A tyrosine on a helix of the target, a DUF910 family protein from the Terrabacteria group, offers an antibody both a ring to pack against and a backbone to hydrogen-bond with. A second tyrosine, a leucine and several polar side chains lie in the same site.

The target's sequence: MSRKINNFYDVQQLLKSYGFLIYFKNPEDMYEMIQQEISSLYQYELLSKEEYLKCTLIINQRRNEQK

The starting antibody Fv: VH: QITLKESGPTLVKPTQTLTLTCTFSGFSLPISQENFSWIRQPPGKALEWLALIFVNGFVVNNPSLKSRLTVTKDTSKNQVVLTMTNMDPVDTATYYCARQLSIRYMDYWGQGTLVTVSS VL: DIQMTQSPSSLSTSVGDRVTITCRASQGISNYIAWYQQKPGKAPKLLIYEASTLQSGVASRFSGSGSGTDFTFTISSLQPEDVATYFCQQGYTLPQTFGQGTKLEIK

Binder residues are marked HC (heavy chain) or LC (light chain) and numbered sequentially along each chain; unmarked residues are the target's. All structures and outcomes here come from computed models of the interface, not from measurements. Each candidate is compared with the baseline, the best design so far.

## Two aromatic rings

Imagine isoleucine in place of HC Phe54 and histidine in place of LC Tyr32. How does affinity compare?

Predicted affinity is lower. In the baseline, HC Phe54 rests against Tyr18 and Leu46, and LC Tyr32 hydrogen-bonds to Gln36. The candidate cannot be placed reliably, so contacts do not explain the drop.

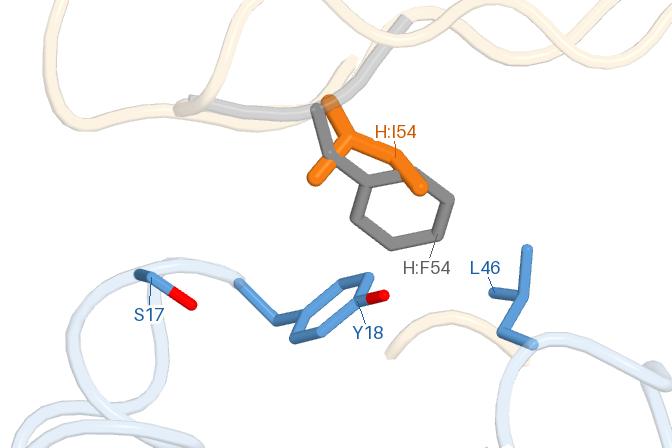
Isoleucine (orange) in place of HC Phe54 (gray), with target Ser17, Tyr18 and Leu46 (blue). In every panel, a dashed line is a polar contact in that particular model; the text follows the consensus of the predictions, so the two can differ.

## Two asparagines

Do glutamine in place of HC Asn35 and tryptophan in place of HC Asn56 make a poorer binder?

Yes, a far poorer one is predicted. The asparagines hydrogen-bond to the backbones of Tyr18 and Ser17, respectively. Longer side chains may not fit so close in, though the new pose is uncertain.

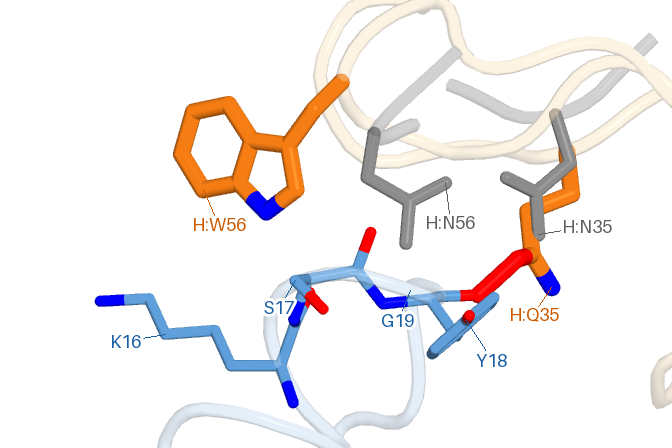
Tryptophan in place of HC Asn56 and glutamine in place of HC Asn35, near Ser17 and Tyr18.

## Across three loops

Should affinity maturation include proline in place of HC Asn35, tyrosine in place of HC Phe54, phenylalanine in place of HC Asn56 and methionine in place of LC Tyr32?

No; modelled binding suffers badly. No dependable pose emerges, but removing three hydrogen-bonding side chains is a plausible cause.

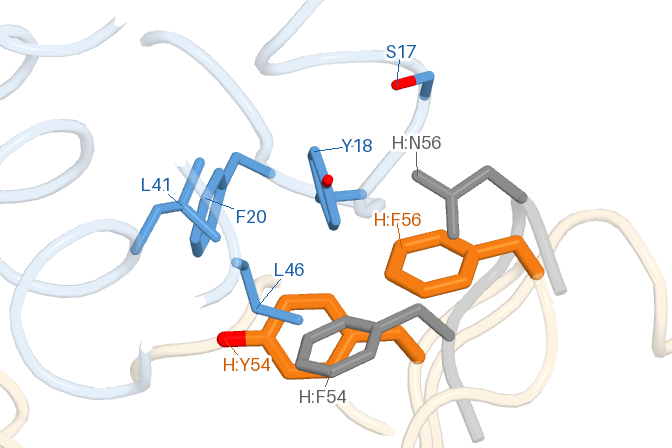
Tyrosine in place of HC Phe54 and phenylalanine in place of HC Asn56, near Ser17, Tyr18 and Leu46.

## Beside Leu46

Might tryptophan in place of HC Val60 weaken binding?

No, it is predicted to be about equivalent. Valine touches Leu46, whereas tryptophan finds no lasting partner, suggesting that this contact is dispensable.

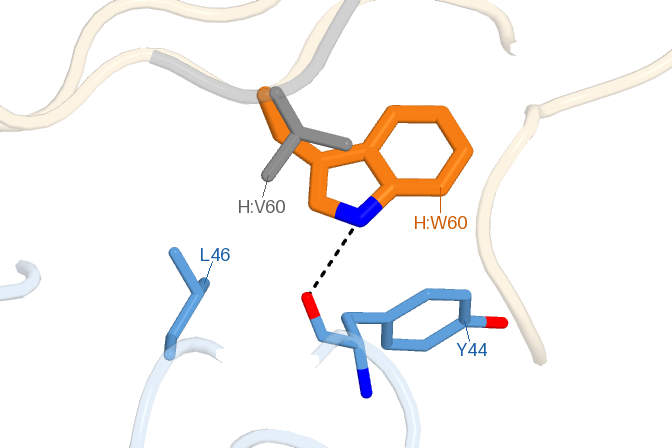
Tryptophan in place of HC Val60, near Tyr44 and Leu46.

## Charge and size

Is it an upgrade to put leucine in place of HC Asn35, valine in place of HC Phe58, serine in place of HC Arg104 and aspartate in place of LC Tyr92?

No, a predicted downgrade. Leucine meets Gly19 but lacks asparagine's bond to Tyr18, and serine gives up the salt bridge to Glu37. Valine still reaches Tyr18 and Leu46, and LC position 92 stays peripheral, so the polar losses look likelier to matter.

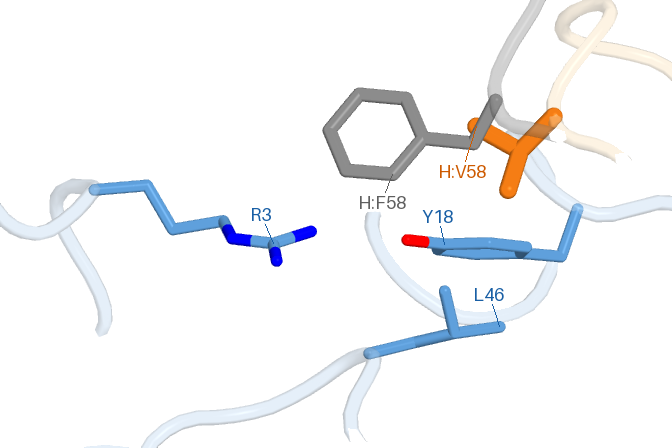
Valine in place of HC Phe58, near Arg3, Tyr18 and Leu46.

## HC position 54

Suppose the only change is valine in place of HC Phe54. What happens to affinity?

Computed affinity falls. The ring spans Tyr18 and Leu46, while valine reaches only Tyr18, and HC Asn56 loses a bond to the Ser17 backbone. Being hydrophobic is apparently not enough here.

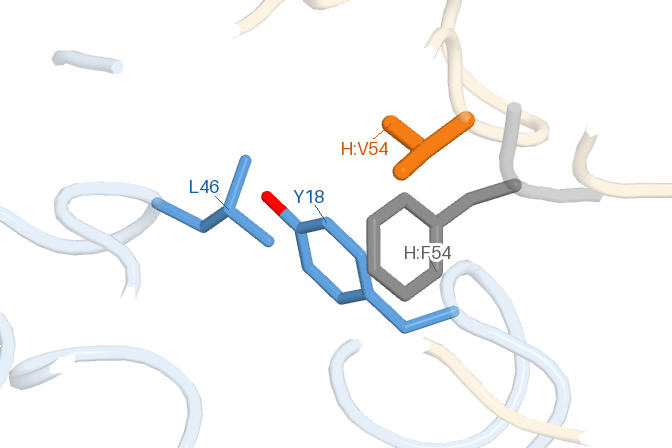
Valine in place of HC Phe54, near Tyr18 and Leu46.

## LC position 94

Does alanine in place of LC Leu94 give a poorer binder?

No, a better one is predicted, and it becomes the baseline. Both side chains lie against Tyr44, but now LC Gln96 packs there too and HC Arg104 hydrogen-bonds to Gln43, although HC Phe58 leaves Leu46. The smaller residue may let the loop settle around the tyrosine.

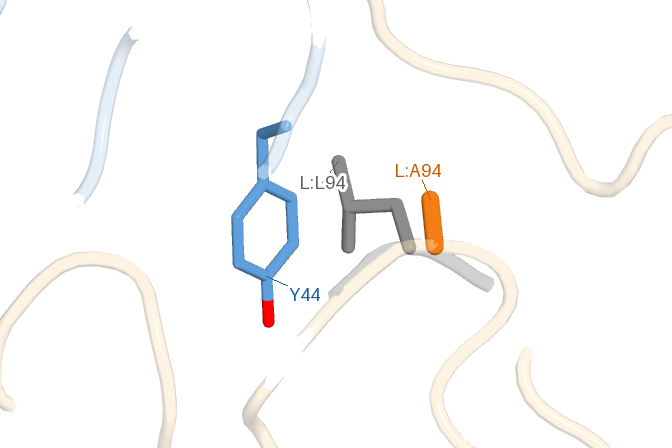
Alanine in place of LC Leu94 beside Tyr44, with the old binder laid onto the new pose.

## Neighbours in CDR-H2

Should alanine in place of HC Val55 and phenylalanine in place of HC Asn56 go forward?

No; they are expected to undermine binding severely. Valine covers Tyr18 and Gly19, while asparagine bonds to Ser17 through an amide that phenylalanine lacks. Without a trustworthy pose, that explanation remains tentative.

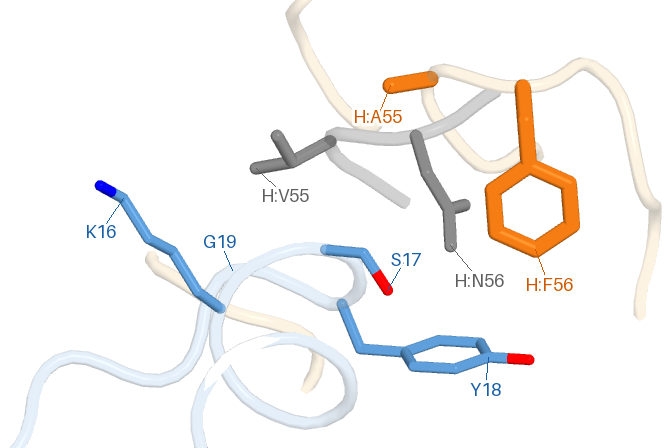
Phenylalanine in place of HC Asn56 and alanine in place of HC Val55, near Ser17, Tyr18 and Gly19.

## The same pair

Would leucine in place of HC Val55 and histidine in place of HC Asn56 make the binder weaker?

Yes, much weaker in the model. Leucine retains valine's contacts and adds Ser17, but histidine merely leans on Ser17, without asparagine's hydrogen bonds. New bonds from CDR-H3 apparently cannot compensate.

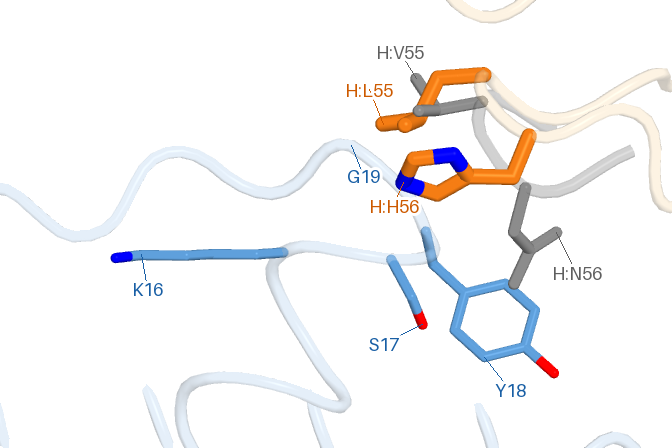
Leucine in place of HC Val55 and histidine in place of HC Asn56, near Ser17, Tyr18 and Gly19.

## Flexible residues

Is methionine in place of HC Phe54, with glycine in place of HC Val60, an upgrade?

No, it is computed to be a downgrade. Methionine still spans Tyr18 and Leu46, but glycine only grazes the target. HC Asn35 and HC Asn56 each lose a hydrogen bond, perhaps because the loop is less firmly supported.

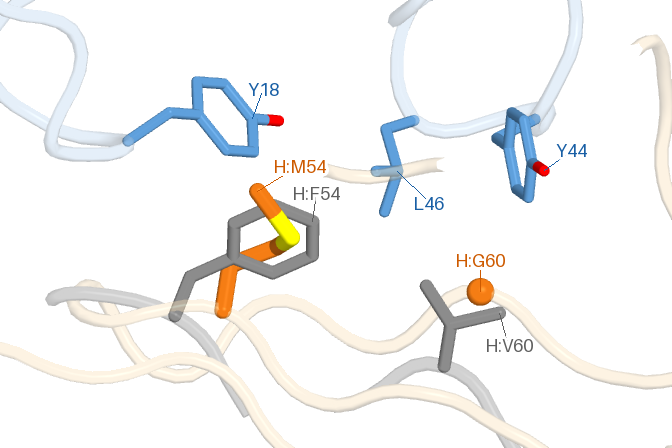
Methionine in place of HC Phe54 and glycine in place of HC Val60, near Tyr18, Tyr44 and Leu46.

## CDR-H1 with CDR-H3

Picture leucine in place of HC Asn35 and proline in place of HC Ile103. Where does affinity land?

Below the baseline, by prediction. Proline trades packing against Ser40 and Tyr44 for contact with Phe20 and a backbone bond to Tyr44. Leucine again meets Gly19 and forfeits the Tyr18 hydrogen bond, a possible cause.

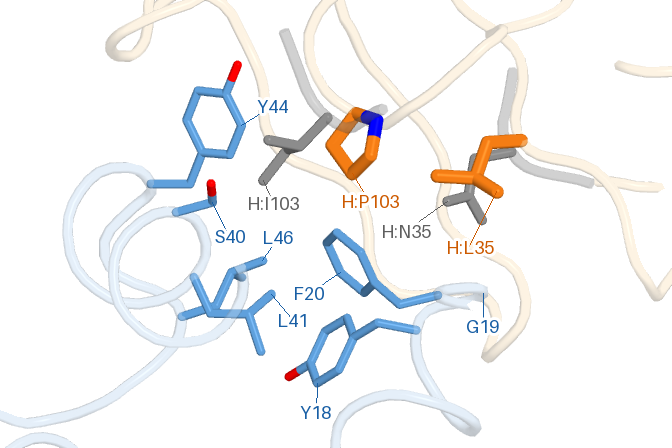
Proline in place of HC Ile103 and leucine in place of HC Asn35, near Tyr18, Gly19, Phe20 and Tyr44.

## Both third loops

Is the binder poorer with leucine in place of both HC Ile103 and LC Tyr92, and phenylalanine in place of both LC Thr93 and LC Gln96?

No, it is modelled as equivalent, and the baseline stays. Hydrogen bonds to Gln43 and Tyr44 disappear, while HC Leu103 meets Phe20 and LC Phe93 covers Ser40 and Gln43. New packing may offset the polar losses.

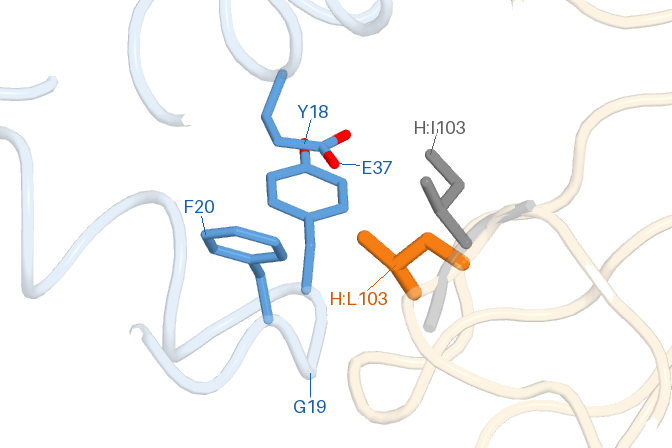
Leucine in place of HC Ile103 near Phe20 and Glu37, with the old binder laid onto the new pose.

## Along the heavy chain

Is it worth adopting asparagine in place of both HC Val55 and HC Ile103, methionine in place of HC Val60 and tryptophan in place of HC Arg104?

No; predicted binding declines. Methionine and tryptophan pack broadly, but the pose shifts, HC Asn103 scarcely reaches the target, and hydrogen bonds to Ser17, Gln43 and Tyr44 vanish. The added bulk may push the interface out of register.

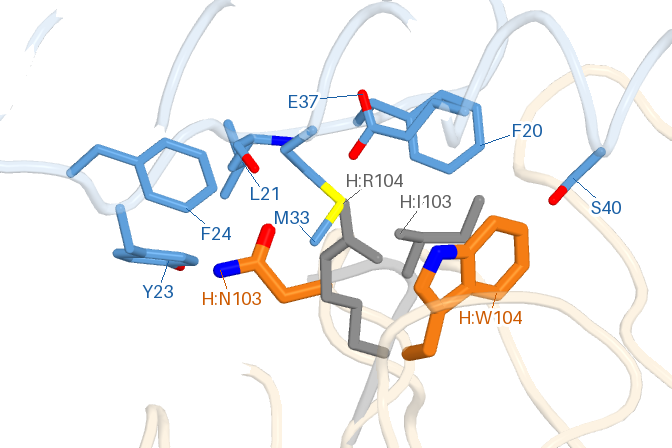
Asparagine in place of HC Ile103 and tryptophan in place of HC Arg104 near Phe20, Glu37 and Ser40, with the old binder laid onto the new pose.

## Facing the helix

Could threonine in place of HC Gln33, serine in place of HC Ile103, methionine in place of HC Arg104 and leucine in place of LC Ala94 weaken binding?

Yes, weaker binding is expected. Serine bonds to Glu37 and Tyr44, but methionine loses arginine's bond to Gln43. The light chain also sheds bonds to Gln43 and Tyr44, possibly crowded by the returning leucine. HC position 33 has no stable contact either way.

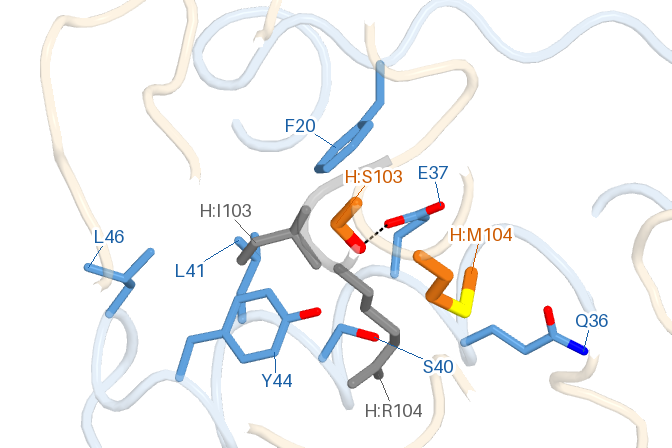
Serine in place of HC Ile103 and methionine in place of HC Arg104, near Phe20, Glu37 and Tyr44.

## Around Tyr44

Do phenylalanine in place of HC Ile103, proline in place of LC Gly91 and leucine in place of both HC Arg104 and LC Gln96 amount to an upgrade?

No, a steep predicted downgrade. In the baseline, the glycine and glutamine hydrogen-bond to Tyr44 and the arginine to Gln43. Nonpolar replacements probably disrupt this network, although the pose is too uncertain to tell.

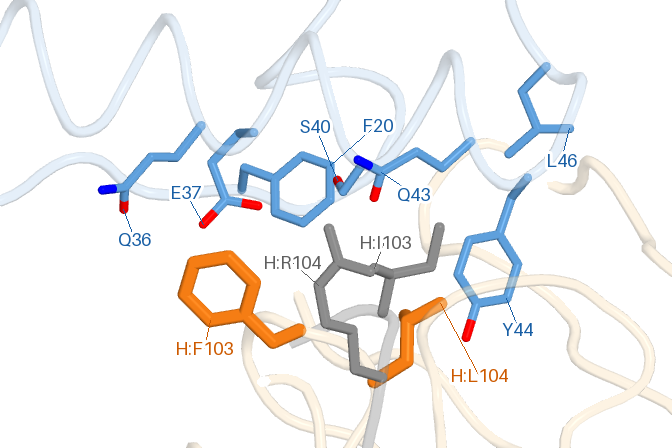
Phenylalanine in place of HC Ile103 and leucine in place of HC Arg104 near Ser40, Gln43 and Tyr44, with the candidate laid onto the earlier pose.

## Two valines

Consider alanine in place of HC Val55 and isoleucine in place of HC Val60. How does affinity respond?

Predicted affinity rises, and both changes enter the baseline. Alanine only brushes the stretch that valine packs against, isoleucine reaches Tyr44 as well as Leu46, and HC Phe58 regains Leu46. Neither change can be credited alone.

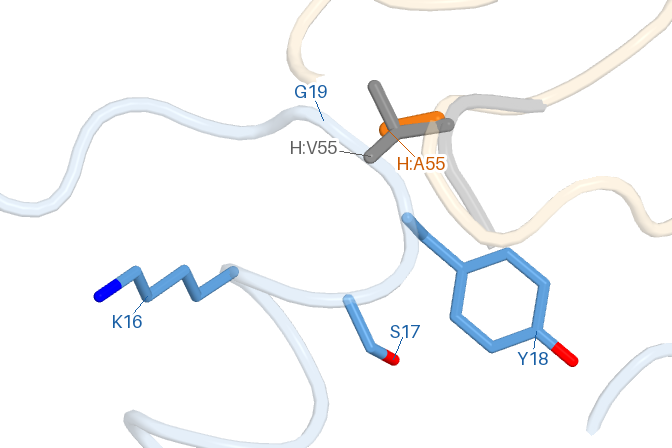
Alanine in place of HC Val55, near Lys16, Ser17, Tyr18 and Gly19.

## HC position 56

Is the candidate with tyrosine in place of HC Asn56 a poorer binder?

Yes, far poorer by computation. Tyrosine keeps the packing and the backbone-to-backbone bond with Ser17, and even bonds to Tyr18. What goes is the side-chain bond to the Ser17 backbone, suggesting that the short amide's geometry is crucial.

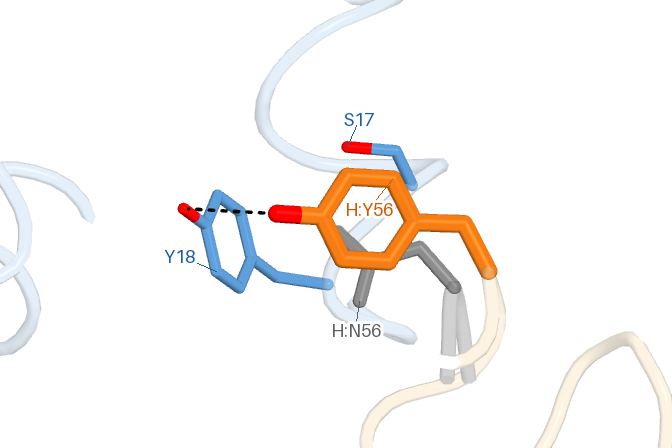
Tyrosine in place of HC Asn56, near Ser17 and Tyr18.

## On both chains

Should maturation take up valine in place of both HC Phe58 and HC Ile60, leucine in place of LC Ile33 and serine in place of LC Thr93?

Yes; modelled binding improves, and all four are kept. HC position 58 moves from Leu46 to Tyr18, HC Val60 retains only Leu46, LC Ser93 drops a bond to Gln43, and LC Leu33 stays out of steady contact. The gain may be indirect: HC Asn56 adds a bond to Ser17, and HC Arg104 trades its Gln43 bond for the Glu37 salt bridge.

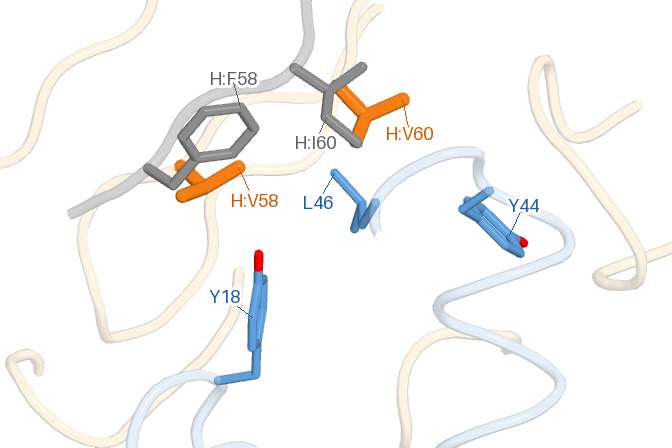
Valine in place of both HC Phe58 and HC Ile60, near Tyr18, Tyr44 and Leu46.

## What the target wants

This candidate is the best overall, predicted to bind far better than the start: VH: QITLKESGPTLVKPTQTLTLTCTFSGFSLPISQENFSWIRQPPGKALEWLALIFANGVVVNNPSLKSRLTVTKDTSKNQVVLTMTNMDPVDTATYYCARQLSIRYMDYWGQGTLVTVSS VL: DIQMTQSPSSLSTSVGDRVTITCRASQGISNYLAWYQQKPGKAPKLLIYEASTLQSGVASRFSGSGSGTDFTFTISSLQPEDVATYFCQQGYSAPQTFGQGTKLEIK

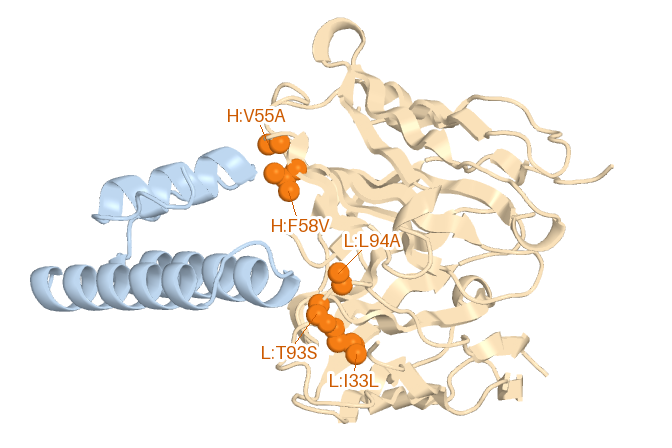
The final complex, with the target pale blue, the binder pale orange and side chains that differ from the start as orange spheres.

The predictions favor short amides against the target's backbone: above all HC Asn56 at Ser17, and probably HC Asn35 at Tyr18. They prefer phenylalanine at HC position 54, bridging Tyr18 and Leu46. Beside Tyr44 they favor a small LC Ala94, with LC Gly91 and LC Gln96 supplying hydrogen bonds and HC Ile103 packing. HC Arg104 appears to suit Glu37 and its polar neighbours, though it is never changed alone. HC positions 55, 58 and 60 are more forgiving and accept modest aliphatic side chains.

The predictions argue against rings at HC position 56, giving up the ring at HC position 54, leucine's bulk at LC position 94, and removing hydrogen bonds without compensating packing.